Editing a nanobody against an LTXXQ motif family protein

The surface covered by this nanobody was mostly helical, a mixture of nonpolar side chains and arginines, with the target's N-terminus and a loop near its C-terminus alongside. The target was an LTXXQ motif family protein from Noviherbaspirillum humi. Every structure and outcome here was computed, and none was tested at the bench.

Target: MHPVFRALHVSDMQREQIQNIGRNQAARLNDLYRTLASAKTALAALTRNGQFHDTQAKPHTDRLGAAMAEIALVRARSESEVIALLTPQQRQRLDQLRRQGTLDPATSIE

Starting nanobody: DVQLQASGGGSVQAGGSLRLSCVASQNILMLFKMGWYRQVPGSQRERVALINDFNTFYAGSVEGRFTISRDNAKNSIYLQMNNLKPEDSAVYYCRAIFLLWYWGQGTQVTVSS

Folding the sequences together gives this model.
């Protein structure tokens, strides 16, 4: 069982629902990471010889920014959806564990 | 259940290469911050490499020799270690965040001169 699910005493039903959230966004996140990597590679190629031109870079910076924004949105939405599945007691426990372990959680969560 | 399983350690001569893998045992594609750490007995774990959605970071002692990467289709991160030195010998651990930070199982790397 995932250490976080164990620490929060997540039910089998909650675990399955959380896994479905992850599966539902998998293809989208993979596409976004590919776009991000491709845009970074293209920008690096334009700077490599010191002959940078904004018109050549613009399409790549546009898709880089769009991909970054969408990744942030997917991440925020997914976390909110997961937290919504938790009971108030589980949310309080998560808050406590985050406060205790957020600076260096290695020793607090195994 | 082991959520993060590190593998690929072993013994190698100085100058050699190894590739470490860390596989998430459950298909949860919400991992966005991950890293590799290493520990020599009697010392604290030291950060070796980090990857987030947008960037990678390396400890100065490994920069140019180690590369962290991600393969979301396989729920995996990797650490490619080139030009290994005896001082790279340690137990290597992966670490990820899903609501909370958590550790994987360690894998031993031994570099002989």
């Amino acid at each position: 069982m995932h250490p976080v699910f164990r620490a929060l005493h997540v039910s089998d039903m909650q675990r399955e629902q959380i896994q479905n959230i992850g599966r539902n966004q998998a293809a989208r996140l993979n596409d976004l990471y590919r776009t991000l990597a491709s845009a970074k590679t293209a920008l690096a190629a334009l700077t490599r010889n010191g002959q940078f031109h904004d018109t050549q870079a613009k399409p790549h910076t546009d898709r880089l920014g769009a991909a970054m924004a969408e990744i942030a949105l997917v991440r925020a939405r997914s976390e909110s959806e997961v937290i919504a599945l938790l009971t108030p007691q589980q949310r309080q426990r998560l808050d406590q564990l985050r406060r205790q372990g957020t600076l260096d959680p290695a020793t607090s969560i195994e | 259940d082991v959520q993060l399983q590190a593998s690929g350690g072993g013994s190698v001569q100085a100058g050699g290469s190894l590739r470490l893998s860390c596989v998430a045992s459950q298909n949860i594609l919400m991992l966005f911050k991950m890293g590799w750490y290493r520990q020599v007995p009697g010392s604290q774990r030291e950060r070796v490499a980090l990857i987030n959605d947008f960037n990678t970071f390396y400890a100065g002692s490994v920069e140019g020799r180690f590369t962290i990467s991600r393969d979301n289709a396989k729920n995996s991160i990797y650490l490619q270690m080139n030009n290994l030195k005896p001082e790279d010998s340690a137990v290597y651990y992966c670490r990820a965040i899903f609501l909370l930070w958590y550790w994987g199982q360690g894998t031993q790397v031994t570099v002989s001169s």

Residues are numbered sequentially along each chain, not by an antibody scheme. At the start, the binder's CDR1 and CDR2 loops lay mainly around target Y33 and R75, while CDR3 reached target H2, V4, F5 and R98. Each candidate was made from the best design so far, the incumbent, and compared with it. All edits were to the binder.

1. We began with L29K in CDR1 and D53Y in CDR2. Binder L29 had a backbone hydrogen bond to target R75, while D53 hydrogen-bonded to target Y33, touched I71 and formed a salt bridge with R75. The candidate scored far below the incumbent and could not be docked reliably. Adding a positive charge and removing a negative one near an arginine may have been costly, but the edits could not be separated.

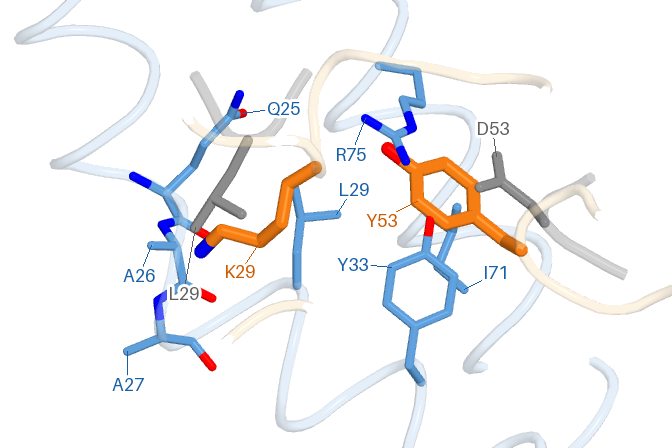
D53Y and L29K, overlaid on the earlier pose near target Y33, I71 and R75, with old side chains gray, new ones orange and target residues blue. Dashes in these pictures mark polar contacts in a single prediction; the text follows the consensus of the predictions, so the two can differ.

2. R95Y and L99V both changed CDR3. R95 had paired with target D104 and touched P105; L99 lay against target V4, E79 and V82, its backbone bonded to R98. Computed binding fell steeply, and no trustworthy pose emerged. The lost charge, the shorter side chain or both could have been responsible.

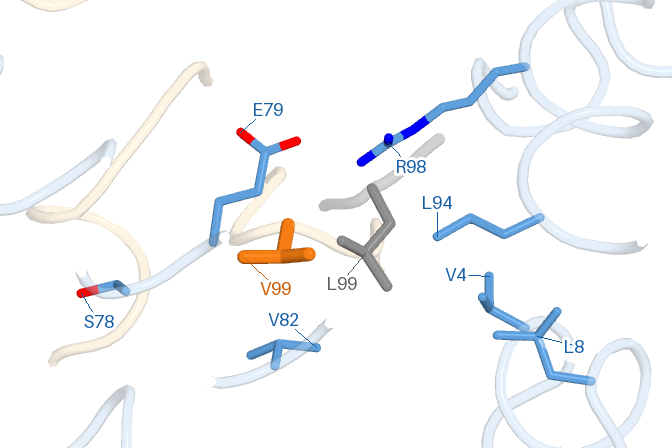
L99V among target V4, E79, V82 and R98.

3. Y102L replaced a CDR3 tyrosine that rested on target H2 and P3 and hydrogen-bonded to H2. This edit was expected to hurt. Leucine touched both residues without the hydrogen bond, and binder M30 picked up target G22. Tyrosine's ring and hydroxyl had gone together, so either might have mattered.

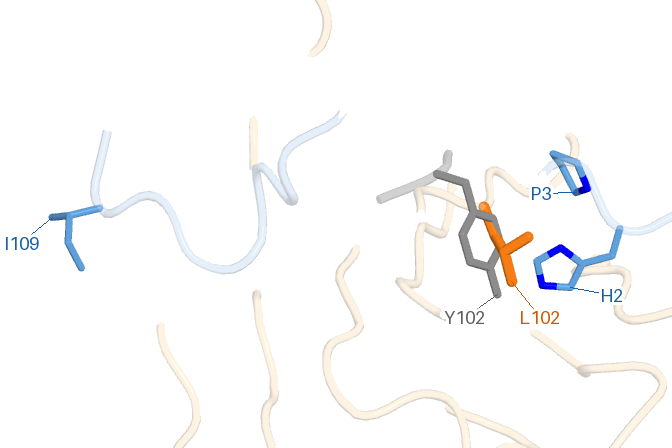
Y102L beside target H2 and P3.

4. Y102T put a small polar residue in place of the same ring over target H2 and P3. It scored below the incumbent. Threonine touched only P3, and binder F98 also lost target H2, although binder D1 gained a salt bridge to target R6. A hydroxyl on a short side chain was apparently no substitute.

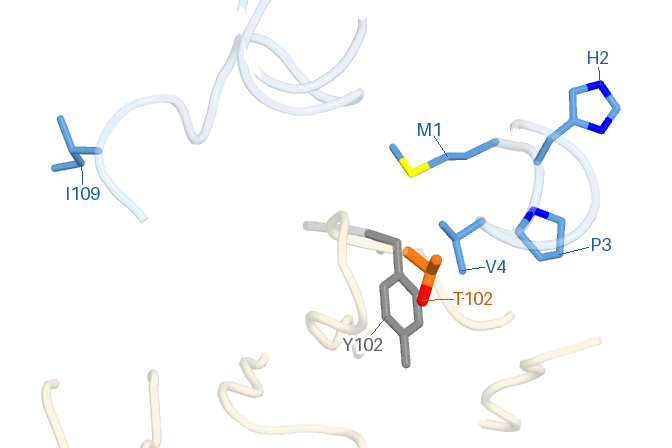
Y102T near target H2, P3 and V4.

5. F98I changed the CDR3 phenylalanine that nestled among target H2, V4, F5 and I18. Predicted binding dropped sharply, leaving the placement uncertain. Isoleucine is also nonpolar, so this patch probably called for the reach and flat face of an aromatic ring.

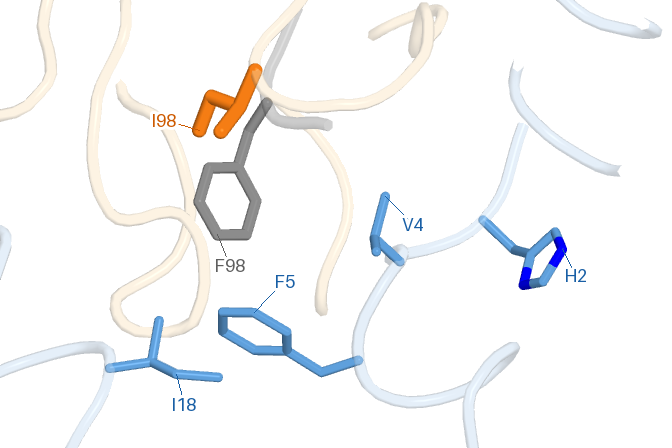
F98I among target H2, V4, F5 and I18.

6. Y102F removed only the hydroxyl from the tyrosine bonded to target H2. The candidate scored level with the incumbent, which stayed. Phenylalanine still covered H2 and P3. The pose shifted, bringing binder L29 against target L29 and Y33, while binder M30 lost its backbone bond to target R75. Set beside leucine and threonine, this suggested that the ring mattered more than the hydrogen bond.

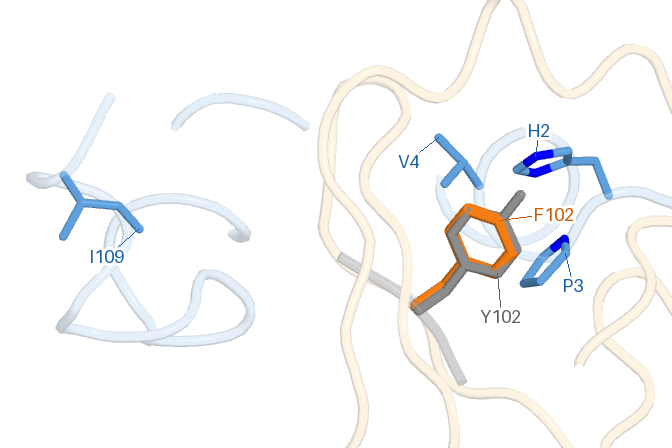
Y102F beside target H2 and P3.

7. Next came F32K in CDR1 with W101T in CDR3. F32 had leaned on target R75, and W101 on target P105. Computed binding went down. Lysine kept the R75 contact, but threonine only grazed target residues 102 to 104. Binder F54 also lost target L36, and binder F98 lost target F5 and I18. That looser packing might explain the decline, though it could not be assigned to either edit.

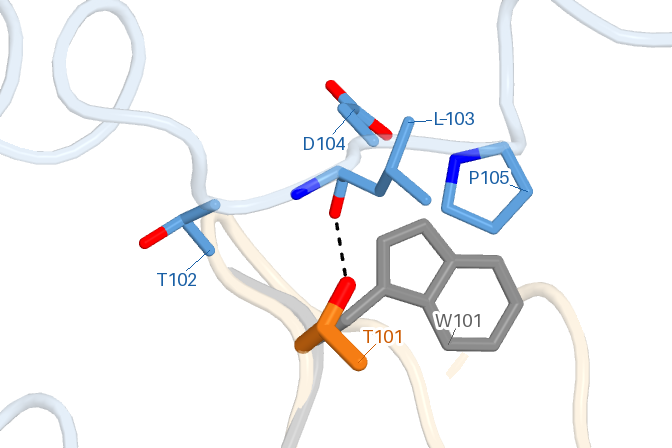
W101T by target T102, L103, D104 and P105.

8. F98W enlarged the ring that sat against target H2, V4, F5 and I18. The result ranked below the incumbent. Tryptophan kept those neighbours and reached target V82, which binder L99 stopped touching. The double ring may have crowded the adjacent leucine.

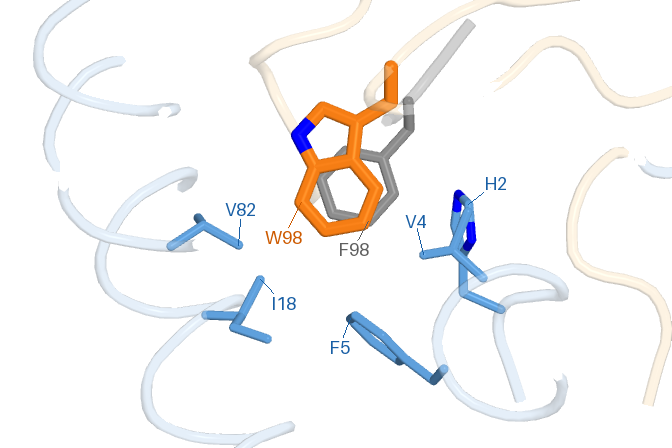
F98W among target H2, V4, F5, I18 and V82.

9. Q26A was combined with Y102F. Q26, in CDR1, had only brushed target H2, F5 and Q19, whereas Y102 lay on H2 and P3. Predicted binding was essentially unchanged, and neither edit was kept. Alanine skimmed H2 and phenylalanine retained the packing. Binder N27 gained a hydrogen bond to the backbone of target G22 as binder M30 lost its bond to target R75. Both the glutamine side chain and the hydroxyl appeared dispensable.

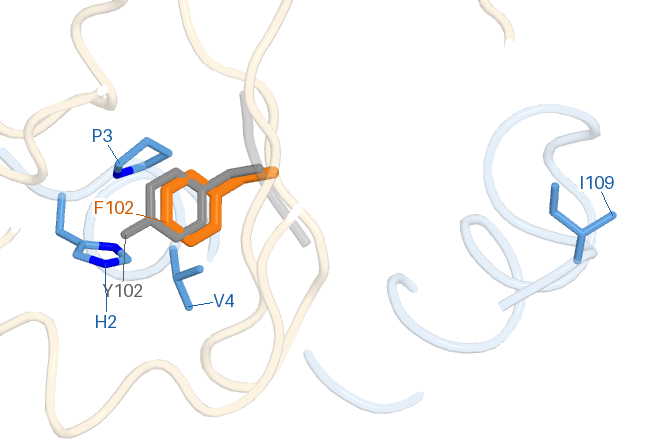
Y102F near target H2, P3 and V4.

10. D53V made a nonpolar residue of the aspartate that bonded to target Y33 and R75 and touched I71. Computed binding declined. Valine still met Y33 and I71, but the hydrogen bond and salt bridge disappeared, as did the bond from binder M30 to target R75. Packing alone seemed unable to replace a carboxylate here.

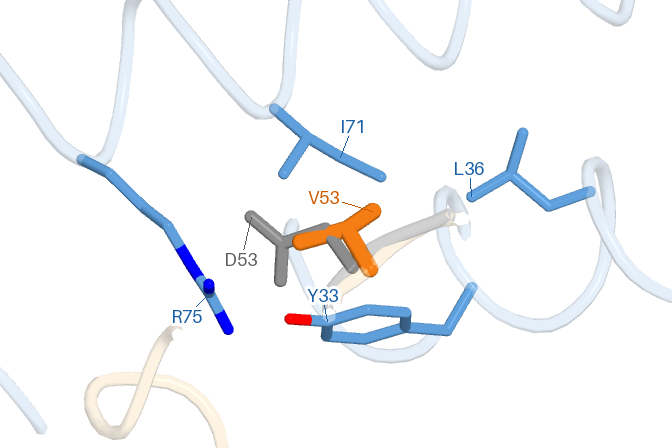
D53V among target Y33, I71 and R75.

11. M30L in CDR1 came with I97Y in CDR3. M30 had a backbone bond to target R75, and I97 had no lasting target contact. This candidate scored above the incumbent and replaced it. L30 kept the bond and settled against target G22, where the absence of a side chain leaves room on the helix. Y97 hydrogen-bonded to target R98, and binder Q3 and Y102 gained target M1 and V4, respectively. Either edit could have supplied the benefit, and both were carried forward.

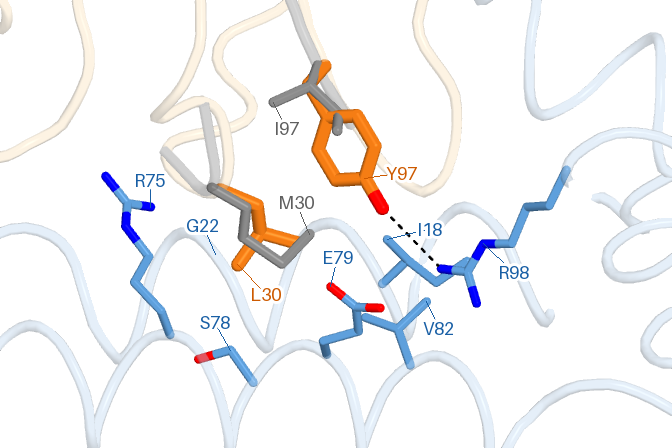
M30L and I97Y, with target G22, R75, E79 and R98.

12. L99D introduced an acid where leucine had touched target V4, E79 and V82 and made a backbone bond to R98. It was expected to hurt badly, and no dependable pose was found. A carboxylate between valines and near a glutamate would probably have paid for both lost hydration and charge repulsion.

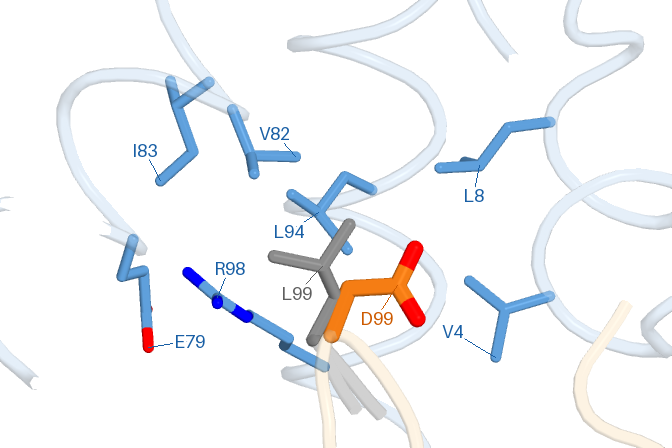
L99D overlaid on the earlier pose, among target V4, E79, V82 and R98.

13. L99Y placed an aromatic ring at that same site against target V4, E79 and V82. The candidate scored far below the incumbent. Tyrosine lay on target L94 and R98 instead, without the backbone bond. Binder L100 lost those very partners, and binder F98 lost target I18. The ring seemed too large for the leucine's place and disturbed its neighbours.

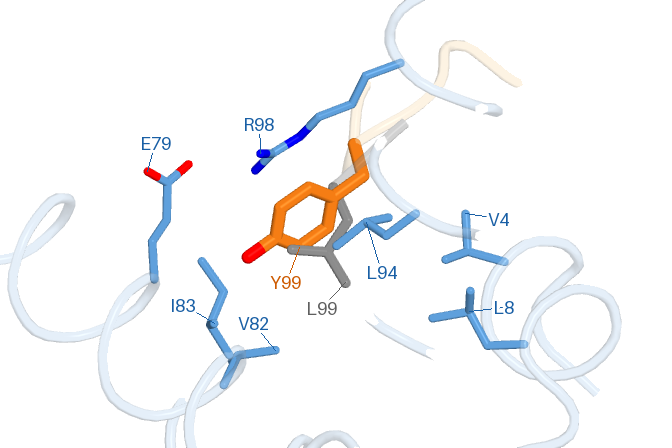
L99Y near target V4, V82, L94 and R98.

14. L30I rearranged the branching of the leucine that touched target G22 and bonded through its backbone to R75. Computed binding held roughly steady, so leucine stayed. Isoleucine met target A26, L29 and Y33 instead, while binder F54 lost its backbone bond to target K40. This stretch of helix apparently accepted more than one nonpolar arrangement.

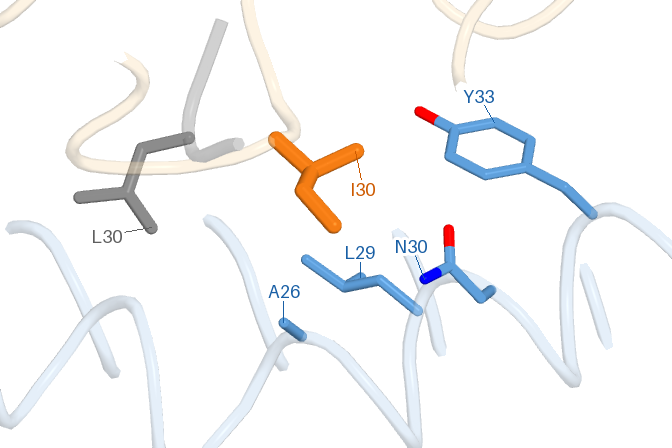
L30I near target A26, L29, N30 and Y33, with the old binder overlaid on the new pose.

15. F32K, this time alone, replaced the ring lying on target R75. Predicted binding went up, and this became the incumbent. Lysine still lay against R75, and binder L29 gained contact with target L29. The contacts did not explain why a positive residue beside an arginine should help. The result cast suspicion on W101T in candidate 7, although the background had since changed.

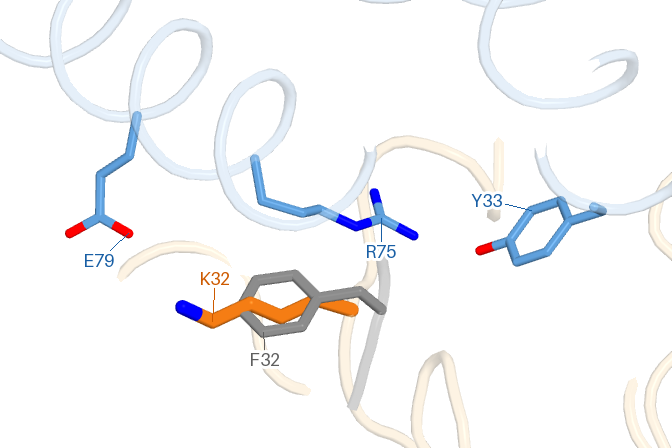
F32K near target Y33, R75 and E79.

16. D53N was paired with F98L. D53 had bonded to target Y33 and R75, and F98 now touched target V4, F5 and I18. Down went computed binding, by a wide margin, with no convincing placement. Losing the charge and losing the ring both echoed earlier declines, but their shares were unknown.

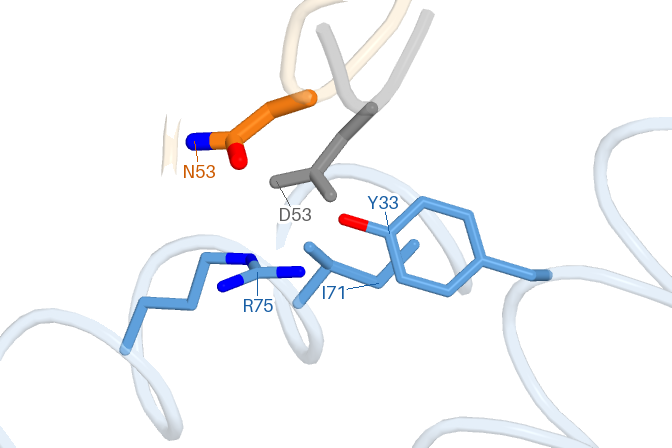
D53N among target Y33, I71 and R75.

17. D53G removed the side chain that engaged target Y33, I71 and R75. The edit was expected to hurt. Glycine made only glancing contact with Y33, L36 and R75, and binder L29 lost target A26. As with valine, the missing salt bridge and hydrogen bond were the likely cause.

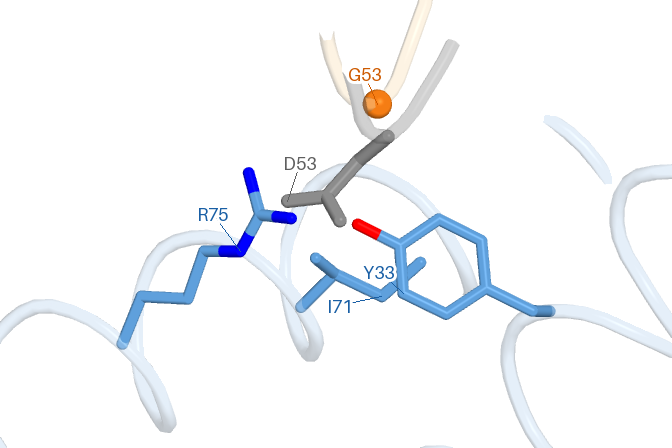
D53G near target Y33, I71 and R75.

18. F98Y added a hydroxyl to the ring that touched target V4, F5 and I18. It scored above the incumbent and was kept. Tyrosine lay against H2 and F5, giving up V4 and I18. Binder L30 gained target Q25 and A26, and D53 packed against target R75. No hydrogen bond to the new hydroxyl appeared, so the benefit may have come from a resettled ring and closer packing elsewhere.

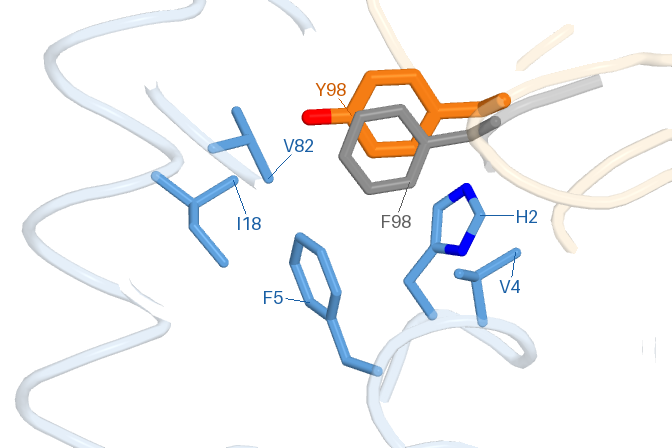
F98Y among target H2, V4, F5 and I18.

The best design carried M30L, F32K, I97Y and F98Y. It scored far above the start and had a confidently predicted interface, though the bond from Y97 to target R98 was no longer evident.

Final nanobody: DVQLQASGGGSVQAGGSLRLSCVASQNILLLKKMGWYRQVPGSQRERVALINDFNTFYAGSVEGRFTISRDNAKNSIYLQMNNLKPEDSAVYYCRAYYLLWYWGQGTQVTVSS

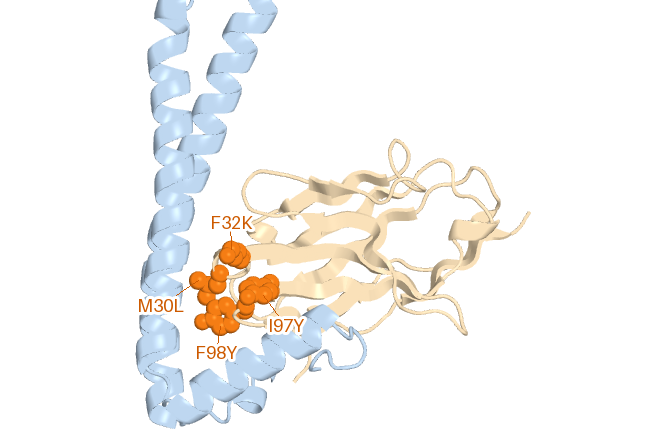
The final complex, with the target pale blue, the binder pale orange and side chains that differ from the start as orange spheres.

So what did this target want? The predictions favored aspartate at binder position 53, facing target Y33 and R75, and leucine at 99, against target V4, E79 and V82. They favored a single aromatic ring at 98, preferably tyrosine, beside target H2 and F5, and tyrosine or phenylalanine at 102, over target H2 and P3. Position 30 accepted leucine or isoleucine, and lysine outscored phenylalanine at 32. Binder F54 and L100 supplied nonpolar packing throughout, but were never edited.

The predictions argued against removing the carboxylate at 53, putting an acid or a large ring at 99, using an aliphatic residue or tryptophan at 98, and giving up the ring at 102.